# Side-chain swaps in a nanobody against ribosomal protein uS8

The target is bacterial small ribosomal subunit protein uS8: MTDPIADMLIRIKNAFQARHKTVVIPASKIKLAIVKILKDEGYIEDFIYHDEKPQGKIEIIFKYDEIKRAFFSRS

The starting nanobody, numbered sequentially along its chain: EVQLVESGGGLVQAGGSLRLFCAASGFNFKDDVLAWLRQAPGKRREWVALIDDDLDTAYADSVKDRFTISRDNAKNTVSLQMNSLKPEDTAIYFCARIKGNSPLLWGQGTQVTVSS

The predicted pose of the binder on its target:
């Protein structure tokens, strides 16, 4: 069974823990809203929406510093 | 002038329930995503629950199966039913509107305090 929001959050966490520069996820209205909150609250550096068919993509951009470590290390 | 105003906060014992309300003025909810966020003392503000205009929802793991977000576009409100409250749910709760590339619109917040 899949929970699309849980899947997104796991993928973001895994990419951050692996110290990747970015991660790309399938877009949805709710996912975009969560990612915008994460940016505005300082959990991620930025994001880019790619309007693609059949489903858009969200490119999440990380910046590595001590403050962001706490959110993503909580497993 | 556009505003969001939260209400319904208060002091409640652990295991108890509260219902928060958020009313919009100066605009009507339509294709907006609505959210509740919270900020506990000494912590960053975190999202708690979201609802879109198709009534799809998302919940943070920490509140899943205990909190329920709902919206009433006719009354121009969004609400958060909080059941089985825990001391760690103590926070200022904020209502927010997410619309396209516009800046997030926030309310002033309502305090929820859960005593053990």
């Amino acid at each position: 069974m899949t929970d699309p929001i849980a899947d997104m959050l796991i993928r973001i966490k895994n990419a951050f823990q692996a110290r990747h520069k970015t991660v790309v996820i399938p877009a949805s209205k709710i996912k975009l809203a969560i990612v915008k909150i994460l940016k505005d609250e300082g959990y991620i550096e930025d994001f880019i929406y790619h309007d693609e068919k059949p489903q858009g993509k969200i490119e999440i951009i990380f910046k590595y510093d001590e403050i962001k470590r706490a959110f993503f290390s909580r497993s | 002038e556009v505003q969001l105003v939260e209400s319904g906060g208060g002091l409640v014992q652990a295991g108890g329930s509260l219902r928060l309300f958020c009313a919009a003025s100066g605009f009507n909810f339509k294709d907006d995503v609505l959210a509740w966020l919270r900020q506990a003392p000494g912590k960053r503000r975190e999202w708690v629950a979201l609802i879109d205009d198709d009534l799809d929802t998302a919940y943070a793991d920490s509140v899943k199966d205990r909190f329920t977000i709902s919206r009433d576009n006719a009354k121009n409100t969004v609400s958060l039913q909080m059941n089985s409250l825990k001391p760690e749910d103590t926070a200022i709760y904020f209502c927010a509107r997410i619309k396209g590339n516009s800046p997030l619109l926030w309310g002033q917040g309502t305090q929820v305090t859960v005593s053990s």

None of these binders has been made or tested; all structures and binding effects are computed predictions.

## Design 1

What does K99R + G100W + S102K + L104I do to the interaction with the target?

Prediction: It tightens the interaction, and this design becomes the incumbent, the base for further swaps. In CDR3, G100 only grazes target K36, whereas W100 lies against target L32, F47 and Y49. I104 keeps leucine's contact with target K36 and adds I37 and D40. K102 retains a backbone hydrogen bond to target K36, which R99 just brushes. Covering more hydrophobic surface probably helps, though no swap can take the credit alone.

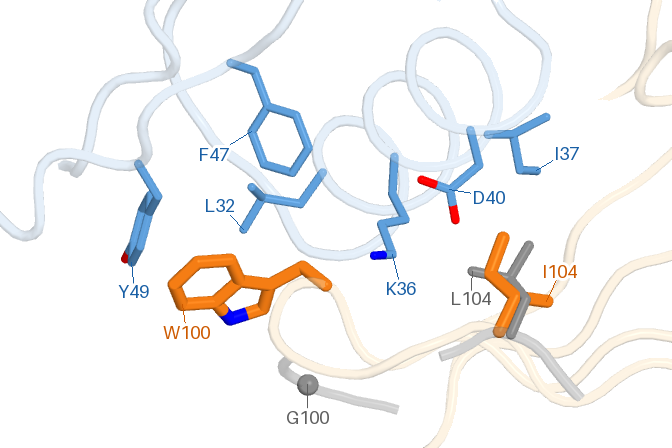
L104I and G100W beside target L32, K36, I37, D40, F47 and Y49, with old side chains gray, new ones orange and target residues blue. In every panel, a dashed line is a polar contact in that particular model; only those that persist from model to model count as bonds in the text.

## Design 2

Is D52H + D56F + T57N + I98A a gain, a loss or neutral for binding?

Prediction: A large loss, so the incumbent stays. In CDR2, F56 reaches target I5, A6 and L9, but in CDR3 the shorter A98 lets go of target K36. The pose shifts, parting binder L37 from target I37 and binder R44 from target Y43. The new hydrophobic patch apparently cannot repay that disturbance.

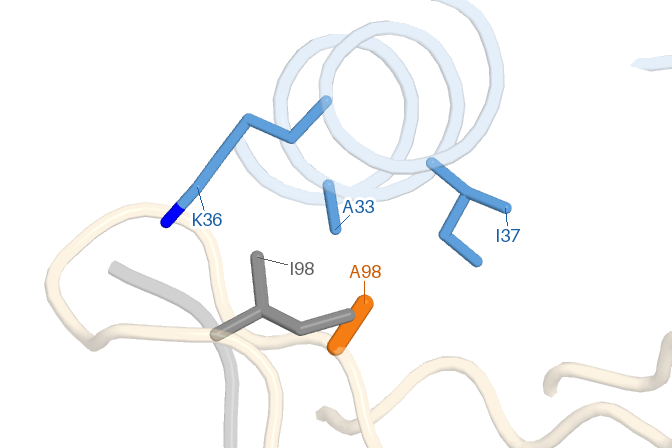
I98A with target A33, K36 and I37.

## Design 3

Is binding gained or reduced with D56W + A58V + K102Q + I104K?

Prediction: Greatly reduced. K104 forms a salt bridge with target E41 but gives up isoleucine's packing against target K36, I37 and D40. Although W56 reaches target P4 and V58 adds target I30, the binder's framework loses contacts with target I34, I37 and Y43. The lost packing may outweigh the new charge pair.

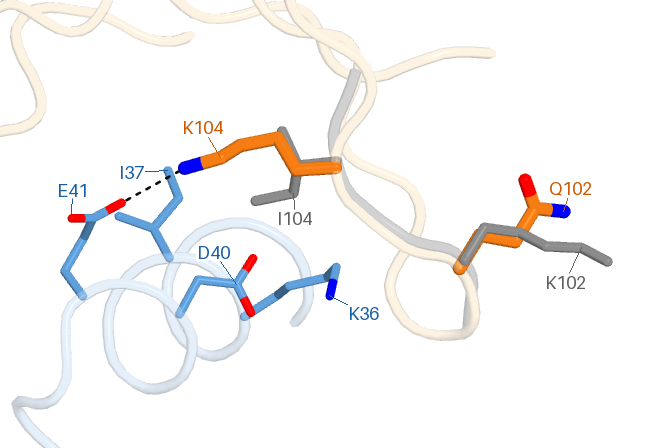
I104K and K102Q with target K36, I37, D40 and E41.

## Design 4

Does L50K + D52V + D53Q + A58V reduce binding to the target?

Prediction: Yes, severely. No reliable pose emerges, leaving only the old contacts as clues. In the incumbent's CDR2, L50 rests on target A33 and I34, and D53 pairs with target K29. Putting a charge on that nonpolar patch and removing the salt bridge could both be costly.

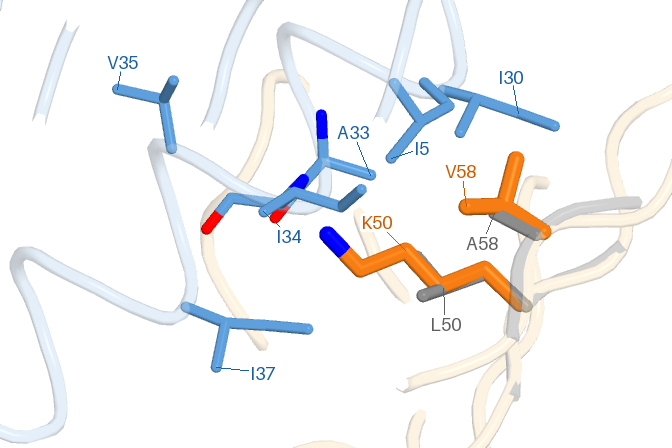
L50K and A58V laid onto the incumbent's pose, with target I5, I30, A33, I34, V35 and I37.

## Design 5

What does L50K + D56P + I98P + P103D do to the interaction?

Prediction: It loosens it greatly, and the binder cannot be placed with confidence. Lysine again replaces the leucine facing target A33 and I34, while proline replaces the isoleucine covering target A33, K36 and I37. Buried charge and distorted loops are both plausible causes.

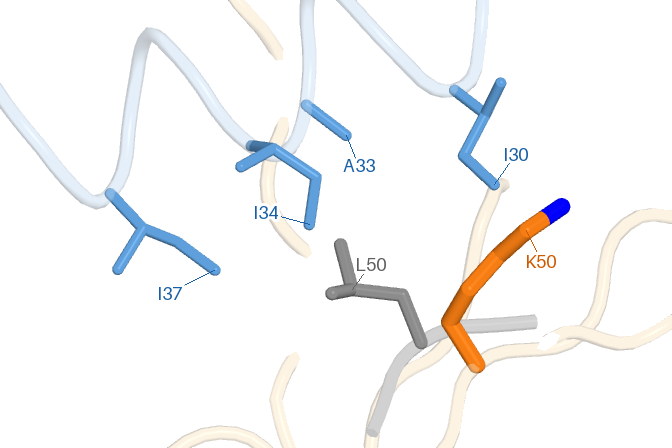
L50K with target I30, A33, I34 and I37.

## Design 6

Does D52T count as a gain, a loss or neutral for binding?

Prediction: Neutral, so the incumbent keeps D52. Threonine preserves aspartate's packing against target I30 and also touches K29. The negative charge at this CDR2 position seems dispensable, and the added contact brings no clear benefit.

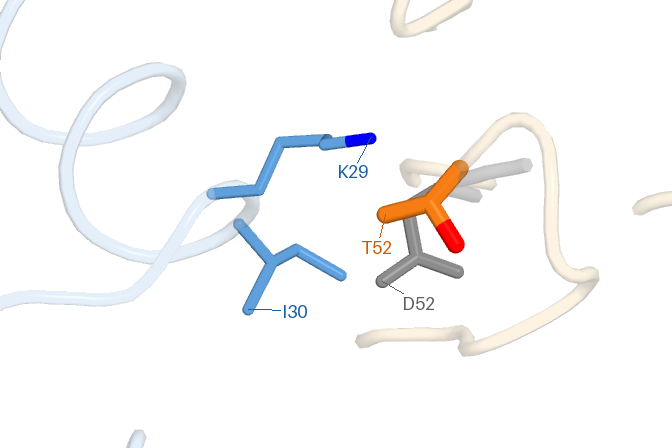
D52T with target K29 and I30.

## Design 7

Is binding gained or reduced with D52N + I98A + R99D + W100K?

Prediction: Reduced. K100 still reaches target L32 but loses F47 and Y49, and A98 loses target K36. D99 makes a backbone hydrogen bond with that same target lysine, apparently without making up the difference. A flexible, charged chain is probably a poor substitute for tryptophan's broad ring beside aromatic residues.

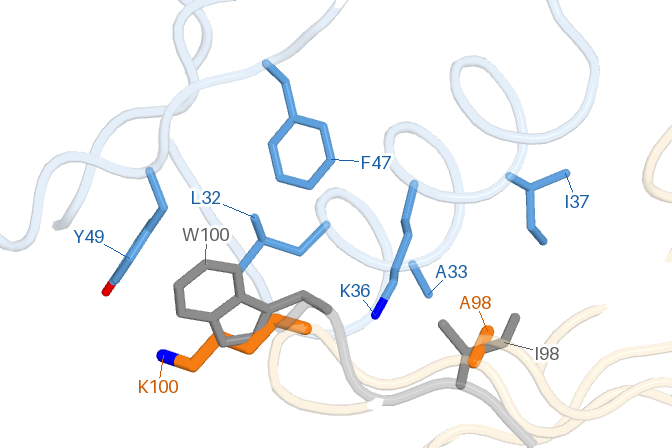
W100K and I98A with target L32, A33, K36, I37, F47 and Y49.

## Design 8

Does L50V + D52S reduce binding to the target?

Prediction: Yes, sharply, with no dependable pose. Since threonine is tolerated at binder position 52, suspicion falls on V50, which may be too short to cover target A33 and I34 as leucine does. The paired swaps leave this unproven.

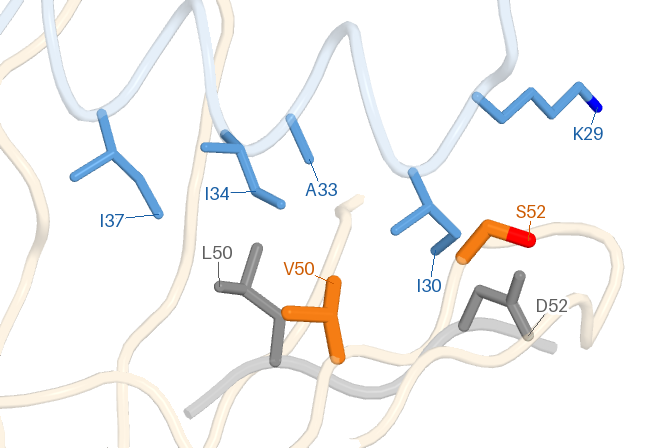
L50V and D52S with target K29, I30, A33, I34 and I37.

## Design 9

What does A58W do to the interaction with the target?

Prediction: It loosens it. In CDR2, W58 keeps alanine's contact with target I5 and adds a hydrogen bond to target D3. However, binder R45 loses its packing on target E41 and its backbone hydrogen bond to Y43, and binder L50 leaves target A33. The bulky ring may push the rest of the interface out of place.

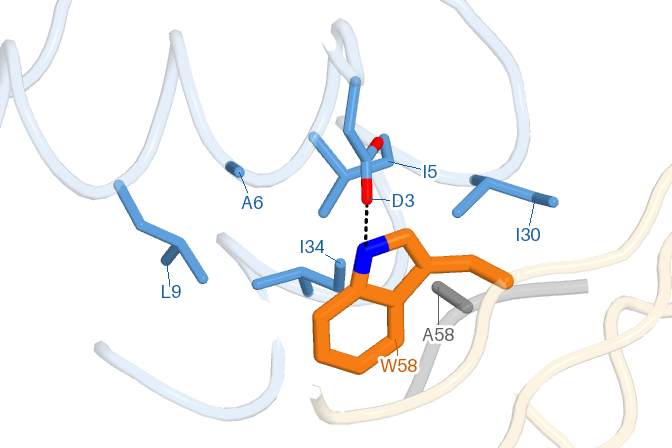
A58W with target D3, I5, A6, L9, I30 and I34.

## Design 10

Is V33W + D53F a gain, a loss or neutral for binding?

Prediction: A large loss, and the pose is uncertain. In the incumbent, V33 of CDR1 sits against target K29 and A33, while D53 offers that lysine a negative charge. The aromatic replacements remove the charge and may also overcrowd the site.

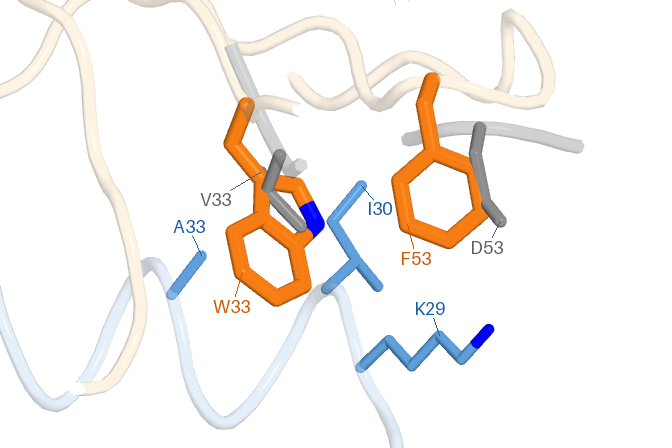
V33W and D53F with target K29, I30 and A33.

## Design 11

Is binding gained or reduced with A58M?

Prediction: Reduced. Methionine keeps target I5 and extends to I34, but binder L50 loses target A33, binder W100 loses target F47, and the salt bridge from binder K64 to target D3 breaks. As with tryptophan, extra bulk here seems to buy local contact at the expense of the wider fit.

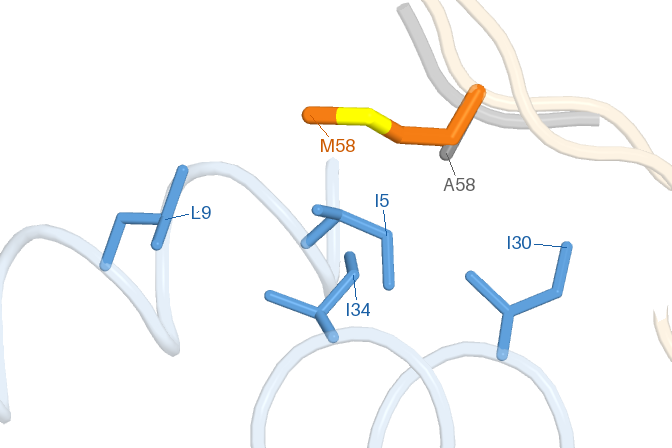
A58M with target I5, L9, I30 and I34.

## Design 12

Does V33Y + L50I + T57I + W100L reduce binding?

Prediction: Yes, it does. Y33 adds a hydrogen bond to the backbone of target K29, and I50 trades target A33 for I30. L100 holds target L32 but misses F47 and Y49. Hydrophobicity without tryptophan's reach may be insufficient, although the other swaps could share the blame.

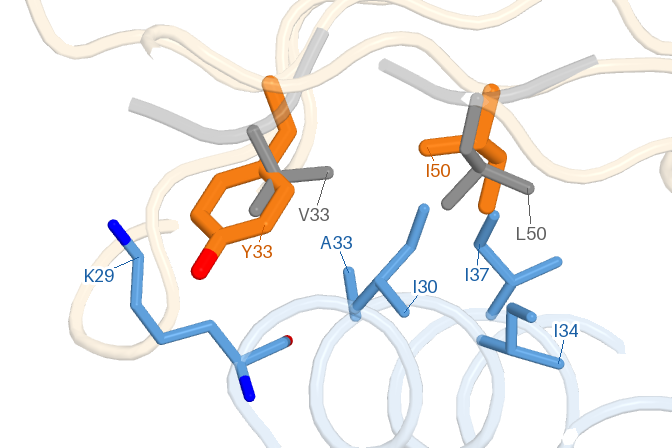
L50I and V33Y with target K29, I30, A33, I34 and I37.

## Design 13

What does D52E + D54K do to the interaction?

Prediction: It loosens it. E52 meets target I30 as aspartate does, while K54 loses the fleeting contact that D54 has with target K29. Reversing a charge near that lysine could be unfavorable, and binder L37 also slips off target I37.

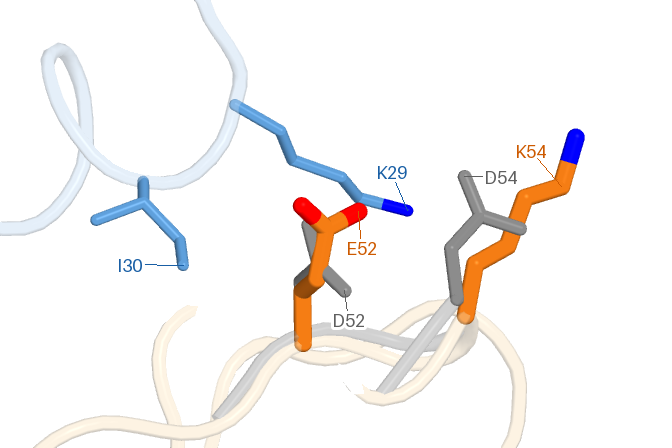
D52E and D54K with target K29 and I30.

## Design 14

Is D56N a gain, a loss or neutral for binding?

Prediction: A gain, making this the incumbent. Asparagine removes a charge from CDR2 while keeping a similar shape, and like aspartate it only skims target I30. Elsewhere, framework W106 now rests against target E41. The local contacts do not explain the improvement.

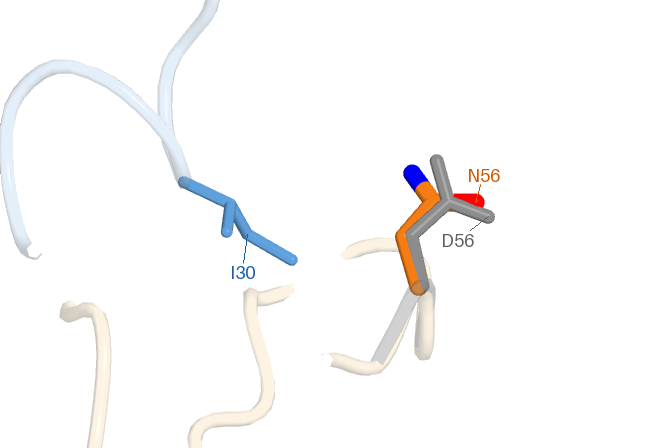
D56N with target I30.

## Design 15

Is binding gained or reduced with F29I + I98V?

Prediction: Gained, and both swaps join the incumbent. In CDR3, the smaller V98 still covers target A33, K36 and I37. Binder position 29, in CDR1, has no lasting contact with the target before or after. The contacts reveal neither which swap helps nor why.

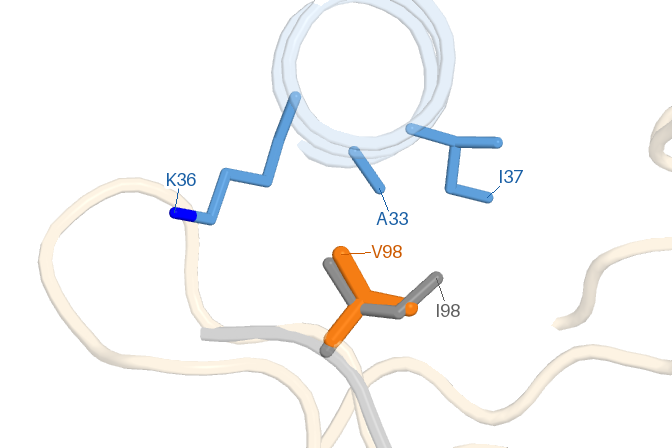
I98V with target A33, K36 and I37.

## Design 16

Does A35T + D53E reduce binding to the target?

Prediction: Yes, it reduces it. T35 in CDR1 sits more fully against target I37, and E53 keeps the salt bridge to target K29 while adding packing there. Yet binder V33 and L50 both lose target A33, and binder W47 loses target L9. The larger side chains may hold neighboring surfaces apart.

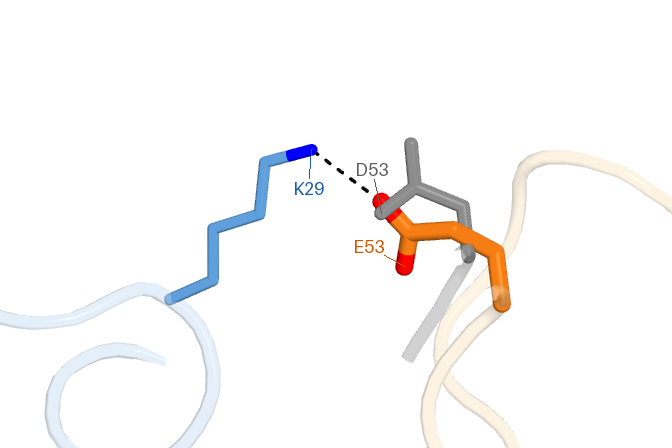
D53E with target K29.

## Design 17

What does V33I + I104N do to the interaction?

Prediction: It loosens it. Binder I33 keeps valine's contacts with target K29 and A33. N104 exchanges packing against target K36, I37 and D40 for hydrogen bonds to K36 and D40, and binder W106 loses target E41. Hydrogen bonds that compete with water may be worth less here than nonpolar packing.

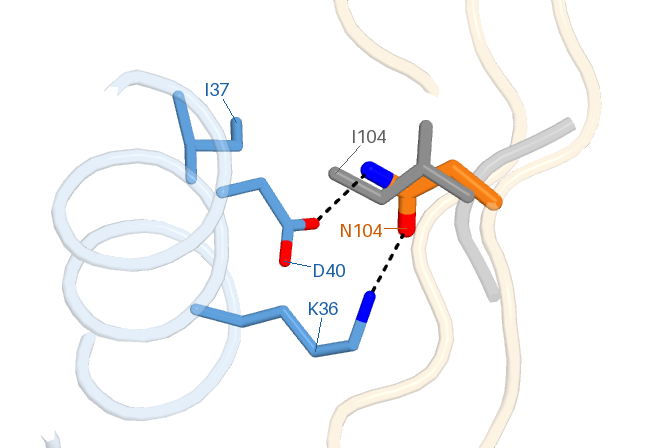
I104N with target K36, I37 and D40.

## Design 18

Is D52M + V98F + W100L + I104K a gain, a loss or neutral for binding?

Prediction: A large loss. F98 keeps target I37 but leaves A33 and K36 for D40. L100 touches target K36 instead of L32, F47 and Y49, and binder K102 loses its backbone hydrogen bond. K104 again pairs with target E41, which seems too little to offset the disruption across CDR3.

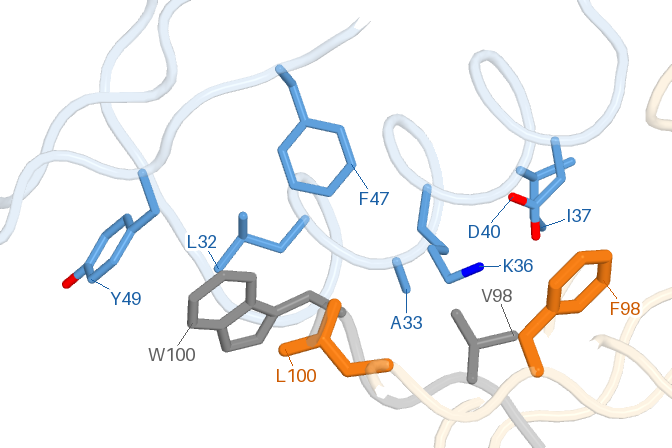
V98F and W100L with target L32, A33, K36, I37, D40, F47 and Y49.

## What this target wants from a binder

The best overall is design 15, which carries F29I + D56N + I98V + K99R + G100W + S102K + L104I. It has a confidently modelled interface and is predicted to bind far better than the starting nanobody.

Its sequence is: EVQLVESGGGLVQAGGSLRLFCAASGFNIKDDVLAWLRQAPGKRREWVALIDDDLNTAYADSVKDRFTISRDNAKNTVSLQMNSLKPEDTAIYFCARVRWNKPILWGQGTQVTVSS

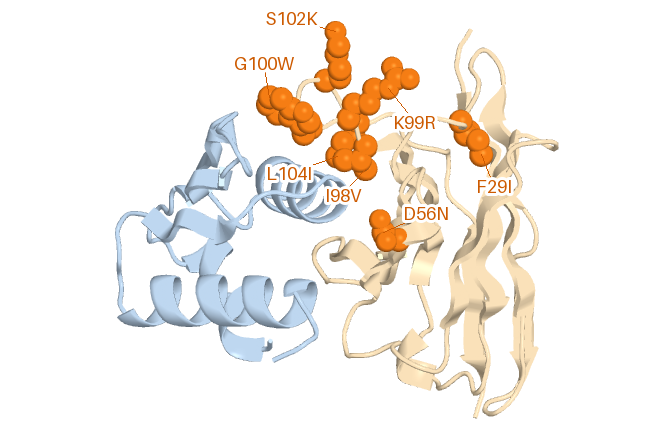
The whole final complex, with the target pale blue, the binder pale orange and side chains that differ from the start as orange spheres.

The predictions favor closely fitted hydrophobic residues along the target helix from K29 to E41: binder V33, L37, W47, L50, V98 and I104. They also favor tryptophan at binder position 100, the only residue tried there that spans target L32, F47 and Y49.

Around this core, the favored designs pair binder D53 with target K29, binder R45 with target E41 and binder K64 with target D3. Binder position 102 makes a backbone hydrogen bond to target K36 whether it is serine, lysine or glutamine. In CDR2, position 56 prefers asparagine to aspartate, 52 tolerates threonine, and 58 does better with alanine than with methionine or tryptophan.

With less certainty, because these swaps come in groups, the predictions argue against charging or shortening binder L50, enlarging V33, replacing D53 or making I104 polar. Throughout, they tend to disfavor a new contact won at the cost of established packing.